# Designing a minibinder against RuvC

RuvC is a crossover junction endodeoxyribonuclease, an enzyme that cuts Holliday junctions during DNA recombination. The site joins an exposed loop phenylalanine, neighbouring prolines and leucines, and several basic side chains. Every structure and binding outcome here is computed, and nothing has been measured.

Target sequence: MRVLGIDPGLQRTGYGCVTASDSDPFAPPALVEAGHFRFDADSPVAHRLVELERDLDALLARLRPACVCIESLFSHGVHPRTAITMGHARGVILLAVARSGVEIVEVPPARVKKALTGNGRATKAQVQAAVGALLGLSVPPEPVDVSDALAIAVSGSRRLEGTPRLEGTPRH

Starting binder, 73 residues: GLELSPDVQFDPARDYAAIAAINYYNDLREREGPGADEELDRLSDRYLASTDVEEKFRILDAFVEAVKRRVAR

Predicted structure:
């Protein structure tokens, strides 16, 4: 099962794709592909959102993931403008993934940290190091947006932790 | 909650299953309180009480297997 994690942003959007066992949630995942999209900070937000949608559509067509994982949107510890910018990128990502018919899995940030380190209060550096060690990387993924996206993908690939909250959430 | 011992060098490939099992148990304990699974509670208590690294690994292996059995049901 291919699992794609995305770390949204309008300067950089990180992505990380892993394979996870369909039958053994205790087997470690393997790296498929990781990278980032870079946008010109001087370009208008609307133009960067068009670029993000295009790049994401191409990525989804190439990788054909079983699901896309994204962090739940909570702004604790971030500047309000950063939260708004992430919200714009996040909205485009959710729309593009939903239109492609791929399942969306939202993962709380503390659950991402727990999945990689066993510690919901781990630092970003600790998570980055754990991602590299888990996936057999000789150097930490760069930029940090890539390692964040891989951590999200690993977290979303853990079926034991990923009991869907959406099953109990009526819509409308 | 239950954590891997800091006294042993972490091996991500080996310890990935242990983290998964520990996270499952901690979530179960947080959601349903103590007593939701008495076998897991006993293994967790034995792990925390042990001061022998080899014994801790044996208990952790038994704990992972107990979580696997519970999930398979």
């Amino acid at each position: 099962m291919r699992v794609l994690g995305i770390d949204p942003g309008l300067q950089r959007t990180g992505y990380g794709c892993v394979t996870a066992s369909d039958s053994d949630p205790f087997a470690p995942p393997a790296l498929v592909e990781a990278g980032h999209f870079r946008f010109d900070a001087d370009s208008p937000v609307a133009h960067r959102l068009v670029e993000l949608e295009r790049d994401l559509d191409a990525l989804l067509a190439r990788l054909r993931p079983a699901c896309v994982c994204i962090e739940s949107l909570f702004s604790h510890g971030v500047h309000p403008r950063t939260a708004i910018t992430m919200g714009h990128a996040r909205g485009v990502i959710l729309l593009a993934v939903a239109r492609s018919g791929v399942e969306i899995v939202e993962v709380p940030p503390a659950r991402v940290k727990k999945a990689l380190t066993g510690n919901g209060r781990a630092t970003k550096a600790q998570v980055q190091a754990a991602v590299g060690a888990l996936l057999g990387l000789s150097v930490p993924p760069e930029p940090v947006d890539v390692s964040d996206a891989l951590a999200i993908a690993v977290s979303g690939s853990r079926r034991l932790e990923g009991t869907p909250r959406l099953e109990g959430t009526p819509r409308h | 909650g239950l954590e891997l011992s800091p006294d042993v060098q972490f091996d991500p490939a080996r310890d990935y299953a242990a983290i998964a099992a520990i996270n499952y148990y901690n979530d179960l304990r947080e959601r349903e309180g103590p007593g939701a699974d008495e076998e897991l509670d006993r293994l967790s208590d034995r792990y925390l009480a042990s001061t022998d690294v080899e014994e801790k690994f044996r208990i952790l292996d038994a704990f992972v297997e107990a979580v696997k059995r519970r999930v398979a049901r």

The binder's first helix supplies most of the starting interface. Its Tyr16 lies against target Phe26, Ala27, Pro28, Pro29, Leu134 and Arg158, while its third helix reaches target Phe26 and Leu160. Each variant is built on the working design, the best so far, and compared with it.

## Alanine 17 to glutamate, lysine 68 to tyrosine

The binder bearing these mutations is predicted to underperform the working design. Both original residues rest on target Phe26, and the variant has no reliable pose. A charge beside that ring, or extra bulk around it, may be responsible.

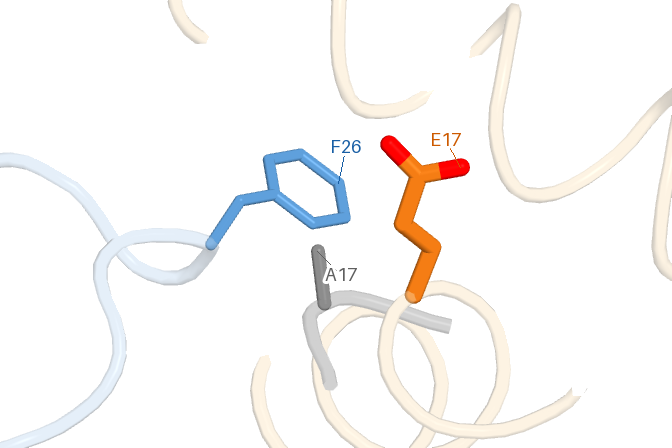
Alanine 17 to glutamate beside target Phe26, with the old side chain gray, the new one orange and target residues blue. In every panel, a dashed line is a polar contact in that particular model; some don't hold up in repeat predictions, and the text doesn't count them.

## Tyrosine 24 to tryptophan, aspartate 27 to tyrosine, valine 71 to threonine

These mutations are expected to lower affinity, and the binder's placement becomes uncertain. They remove the salt bridges from binder Asp27 to target Arg111 and Lys114, enlarge a ring that grazes target Leu160, and make position 71 more polar against that same leucine.

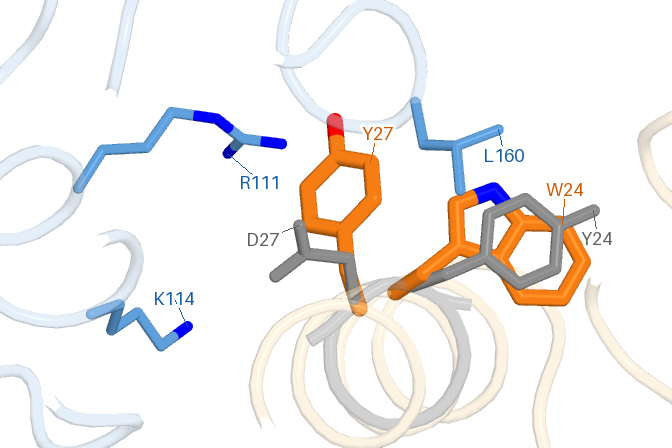
Aspartate 27 to tyrosine and tyrosine 24 to tryptophan, overlaid on the earlier pose, with target Arg111, Lys114 and Leu160.

## Alanine 20 to tyrosine, aspartate 27 to glutamate

Versus the working design, this pair is predicted to bind worse, with no dependable pose. Glutamate keeps the charge at binder position 27, so suspicion falls more on the large ring replacing Ala20 against target Phe26.

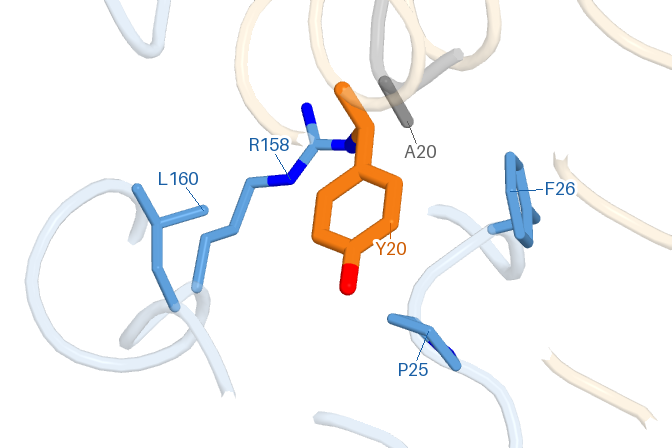
Alanine 20 to tyrosine with target Pro25, Phe26, Arg158 and Leu160.

## Alanine 20 to leucine, alanine 21 to lysine

This variant is modelled as binding the target less strongly. Binder Ala20 contacts target Phe26 and Ala21 only brushes it, and their replacements yield no trustworthy complex. Leucine may fit poorly, or lysine may be unwelcome on this basic surface.

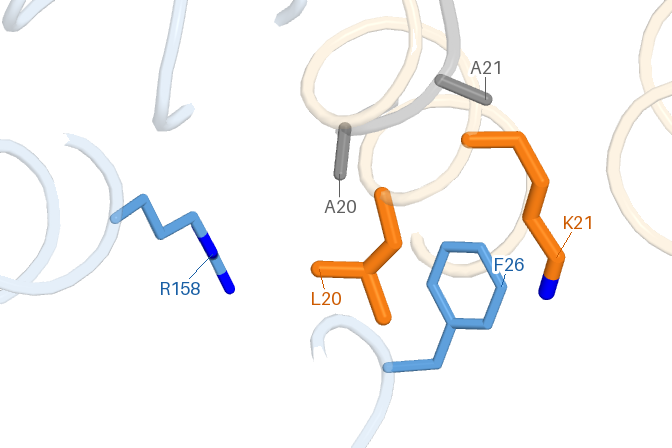
Alanine 20 to leucine and alanine 21 to lysine with target Phe26 and Arg158.

## Alanine 17 to leucine, valine 71 to alanine

The binder carrying this pair is predicted to fall short of the working design and cannot be placed reliably. Leucine may crowd target Phe26, while alanine offers target Leu160 less surface than valine does.

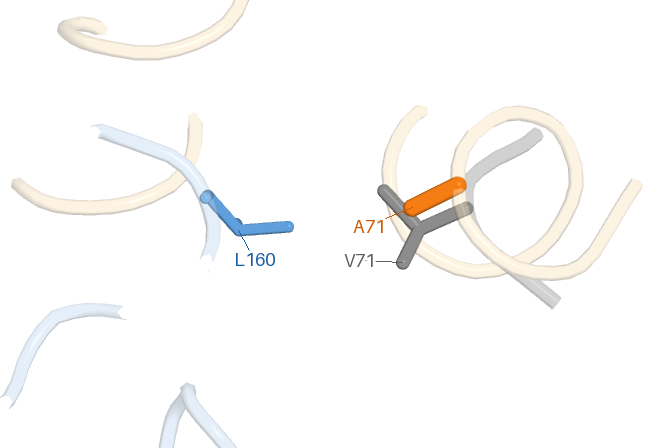
Valine 71 to alanine, overlaid on the earlier pose, with target Leu160.

## Aspartate 15 to arginine, alanine 20 to glutamate

These mutations are expected to raise affinity, and the variant becomes the working design. Binder Asp15 has no stable contact, whereas arginine hydrogen-bonds to the backbone of target Leu116. Binder Glu20 keeps alanine's contact with target Phe26, reaches Leu160 and forms a salt bridge with Arg158. Binder Ala13 also meets target Pro28.

Glutamate plausibly suits this spot because its methylenes can lie against nonpolar groups while its tip pairs with arginine. Either mutation could contribute to the gain.

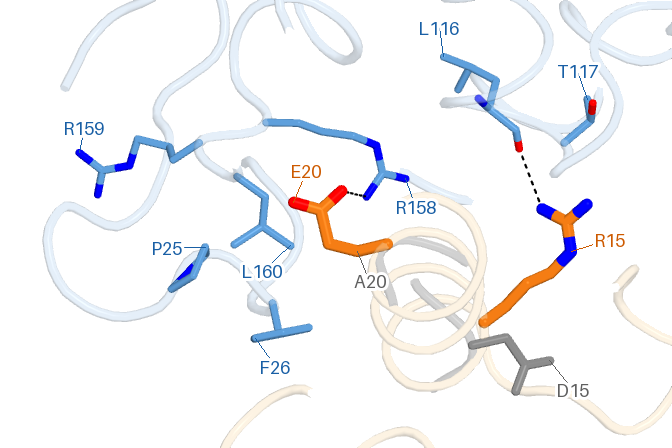
Alanine 20 to glutamate and aspartate 15 to arginine among target Phe26, Leu116, Arg158 and Leu160.

## Arginine 15 to glutamine, isoleucine 19 to alanine, asparagine 23 to valine

Versus the working design, this variant is predicted to bind far worse, without a credible pose. The mutations all face one stretch of the target: binder Arg15 bonds to the Leu116 backbone, Ile19 covers Ala115, Thr117 and Gly118, and Asn23 bonds to the Lys114 backbone. Changing all three probably leaves that edge unsupported.

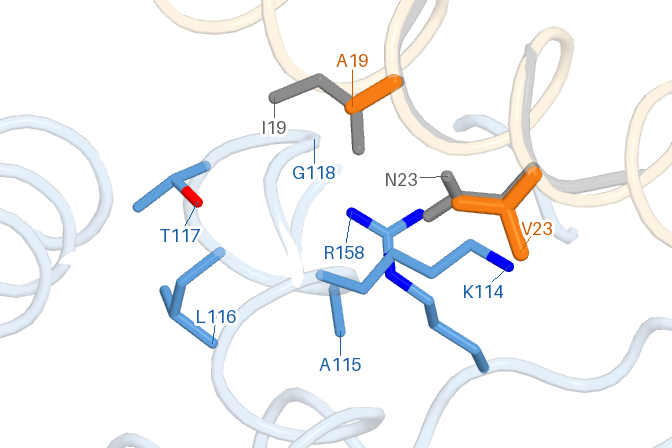
Isoleucine 19 to alanine and asparagine 23 to valine, overlaid on the earlier pose, with target Lys114 through Gly118 and Arg158.

## Tyrosine 16 to histidine, alanine 21 to glutamate

Binding to the target is computed to be much weaker for this variant, and its pose is unresolved. Binder Ala21 is marginal to the interface, so the likelier cause is putting a smaller, more polar ring where Tyr16 spans the target's Phe26 loop, Leu134 and Arg158.

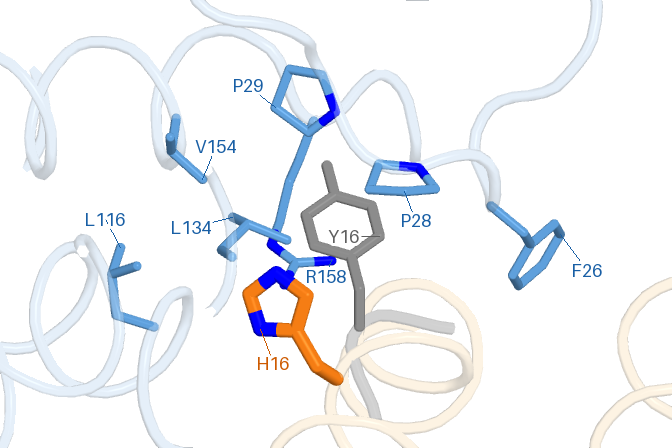
Tyrosine 16 to histidine, overlaid on the earlier pose, with target Phe26, Pro28, Pro29, Leu134 and Arg158.

## Phenylalanine 10 to leucine, asparagine 23 to leucine

The binder bearing both leucines is predicted to outperform the working design by a wide margin, and replaces it. Binder position 10 makes no lasting target contact in either form. Position 23 gives up its packing and backbone hydrogen bond with target Lys114 and instead lies against Arg158, which binder Ile19 now reaches too.

The bond from binder Arg15 to target Leu116 and the salt bridge from binder Asp27 to target Lys114 disappear. Nonpolar packing along the stem of target Arg158 may outweigh these losses, although an indirect effect of binder Leu10 remains possible.

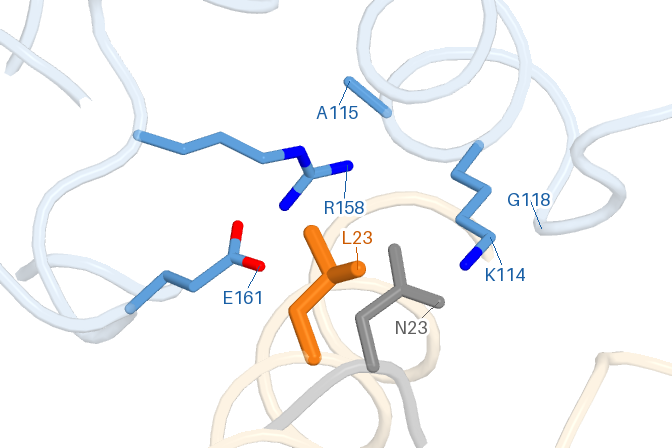
Asparagine 23 to leucine with target Lys114, Ala115, Gly118, Arg158 and Glu161.

## Proline 12 to valine, tyrosine 16 to alanine

These mutations are expected to lower affinity sharply, and no convincing complex emerges. Binder Pro12 touches target Ala133, while Tyr16 now adds a backbone-mediated hydrogen bond with target Arg158 to its broad packing. Removing the ring probably hollows out the centre of the interface.

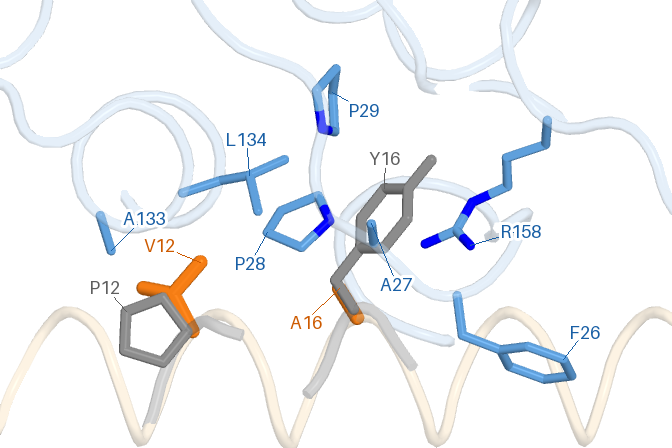
Tyrosine 16 to alanine and proline 12 to valine, overlaid on the earlier pose, with target Phe26 through Pro29, Ala133, Leu134 and Arg158.

## Phenylalanine 57 to glutamate, phenylalanine 63 to leucine, valine 71 to leucine

Versus the working design, this variant is predicted to bind better, and all three mutations carry forward. Binder positions 57 and 63 stay off the target. Val71 reaches only target Leu160, whereas the longer leucine also meets Phe26. Binder Val64 joins the packing on target Phe26, and binder Leu4 settles against target Gly118.

Fuller burial of the target's phenylalanine is a reasonable explanation, but the other two mutations could also adjust how the helices sit.

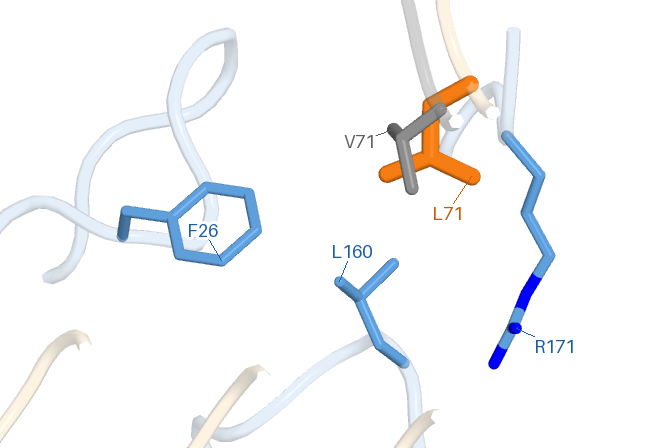
Valine 71 to leucine with target Phe26, Leu160 and Arg171.

## Glutamate 20 to isoleucine, lysine 68 to glutamate

This variant is modelled as binding far less strongly. Binder Ile20 still touches target Phe26 and Leu160, but cannot make glutamate's salt bridge with Arg158 or its hydrogen bond to the Leu160 backbone. Binder Glu68 stays on target Phe26 while bringing a like charge near target Asp24.

Binder Tyr16 loses its hydrogen bond with target Arg158, and Ile19 and Leu23 leave that arginine. Leu23 shifts to target Lys114 and Ala115, and binder Asp27 pairs with target Arg111, evidently without compensating.

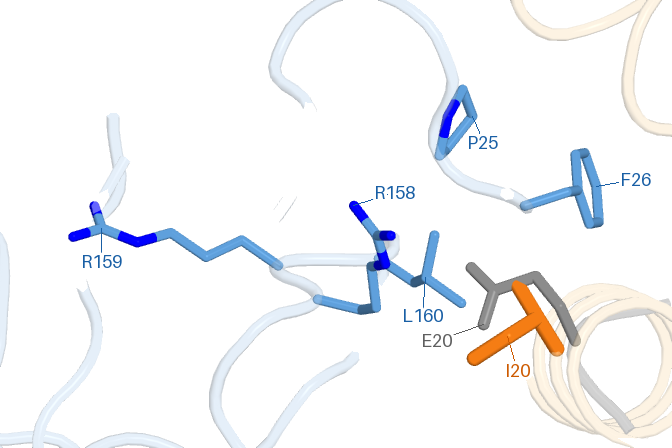
Glutamate 20 to isoleucine with target Pro25, Phe26, Arg158, Arg159 and Leu160.

## Glutamate 3 to glutamine, tyrosine 16 to glutamate

The binder bearing these mutations is predicted to do far worse than the working design, and lacks a reliable pose. Binder Glu3 merely skims the target's Gly118 to Gly120 loop. The likelier problem is a charge in the largely nonpolar space Tyr16 fills, despite target Arg158 nearby.

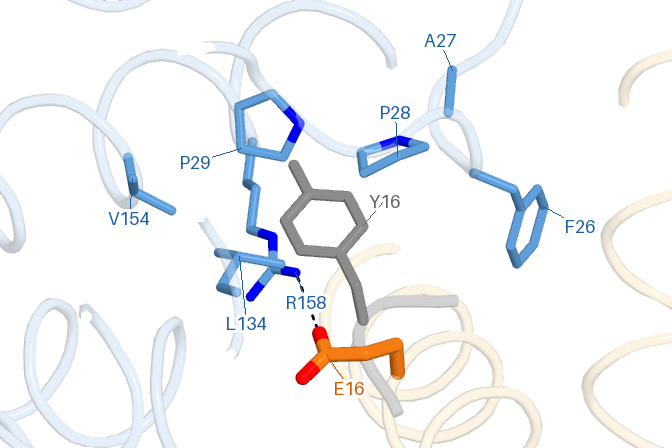
Tyrosine 16 to glutamate with target Phe26 through Pro29, Leu134, Val154 and Arg158.

## Arginine 15 to glutamine, alanine 17 to glycine

This pair is expected to leave affinity about intact, and the working design stays. Binder Arg15, now bonded to the backbone of target Thr117, gives way to a glutamine that grazes Leu116. Binder Gly17 keeps only faint contact with target Phe26. Neither original contact seems essential, which suggests the earlier loss involving Gln15 owed more to positions 19 and 23.

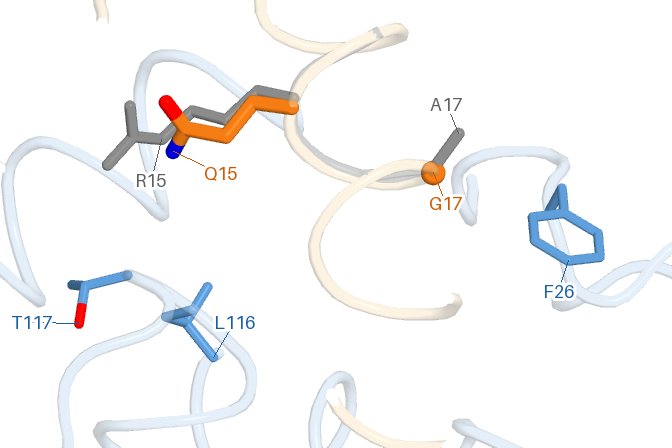
Arginine 15 to glutamine and alanine 17 to glycine with target Phe26, Leu116 and Thr117.

## Glutamate 3 to alanine, aspartate 27 to alanine

Versus the working design, this variant is predicted to bind about equally well, and is not adopted. Binder position 3 brushes target Gly118, and position 27 target Glu161, both before and after. With its starting salt bridges already gone, binder Asp27 appears to have little to lose.

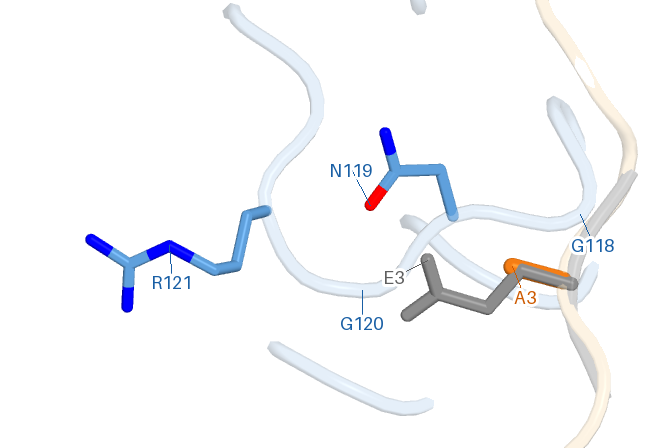
Glutamate 3 to alanine with target Gly118, Asn119, Gly120 and Arg121.

## Glutamate 20 to arginine, alanine 21 to proline

Binding to the target is computed to be much weaker for this variant. Binder Arg20 keeps contact with target Phe26 and Leu160 and bonds to the Pro25 backbone, but forfeits the Arg158 salt bridge. Binder Pro21 presses on target Phe26, yet may distort its own helix.

Binder Tyr16 gains contact with target Val154, but Tyr16 and Arg15 lose their hydrogen bonds and Ile19 leaves target Arg158. Charge reversal plausibly unsettles the contacts around that arginine.

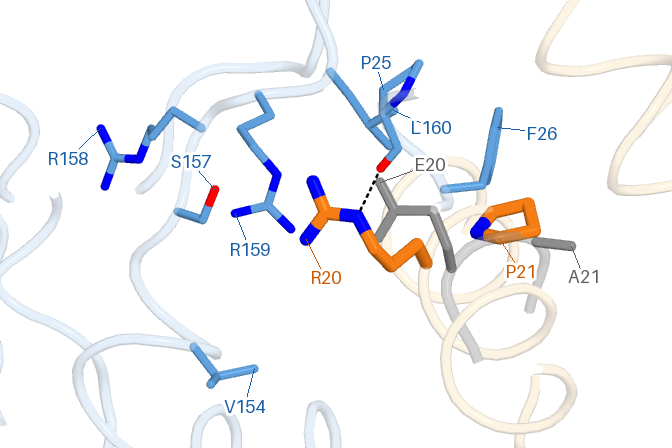
Glutamate 20 to arginine and alanine 21 to proline with target Pro25, Phe26, Val154, Arg158 and Leu160.

## Proline 12 to isoleucine, tyrosine 16 to phenylalanine, tyrosine 24 to leucine

The binder with these mutations is predicted to underperform the working design badly, with no dependable pose. Phenylalanine keeps the ring at position 16 but drops the hydroxyl. Since binder Pro12 on target Ala133 and binder Tyr24 on target Leu160 change too, the hydroxyl's importance remains unsettled.

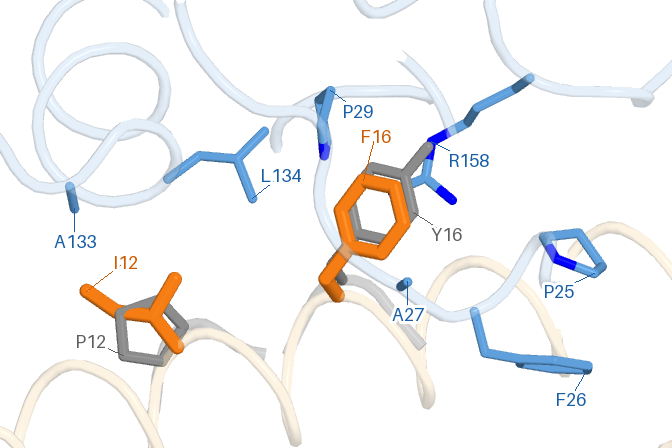
Tyrosine 16 to phenylalanine and proline 12 to isoleucine with target Phe26, Pro29, Ala133, Leu134 and Arg158.

## The resulting design and the target's preferences

The best design overall carries leucine at positions 10, 23, 63 and 71, arginine at 15, and glutamate at 20 and 57. It is predicted to bind far better than the start, through a confidently modelled interface.

Final binder: GLELSPDVQLDPARRYAAIEAILYYNDLREREGPGADEELDRLSDRYLASTDVEEKERILDALVEAVKRRLAR

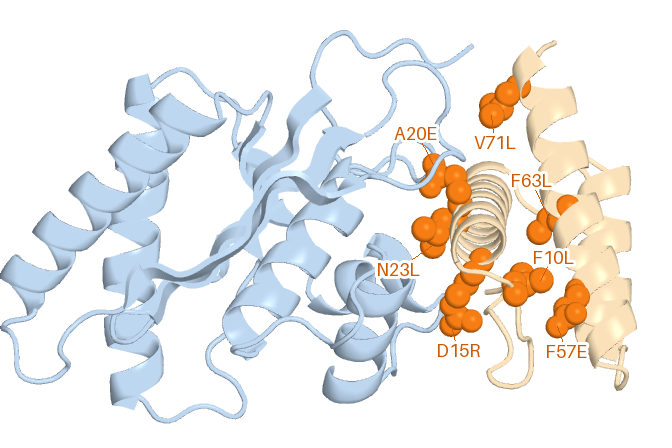
The whole final complex, with the target pale blue, the binder pale orange and side chains that differ from the start as orange spheres.

The predictions favor a binder that encloses target Phe26 and engages Arg158 and Leu160, though mutations made in groups leave individual contributions inferred. Binder Tyr16 fills the centre, and every variant replacing it fares far worse. Position 20 does best as glutamate, combining packing with a salt bridge to target Arg158.

Around these, the models favor nonpolar binder side chains: Ile19 and Leu23 along target Arg158, Val64 and Val67 on target Phe26, and Leu71 between target Phe26 and Leu160. Position 17 seems best kept small, and Pro12, Tyr24 and Lys68 are worth retaining. Positions 3, 15 and 27 appear tolerant in the final setting.

The predictions argue against a hydrophobic or positive residue at binder position 20, a smaller or polar one at 71, an acid at 68 near target Asp24, and proline at 21 within the main binding helix.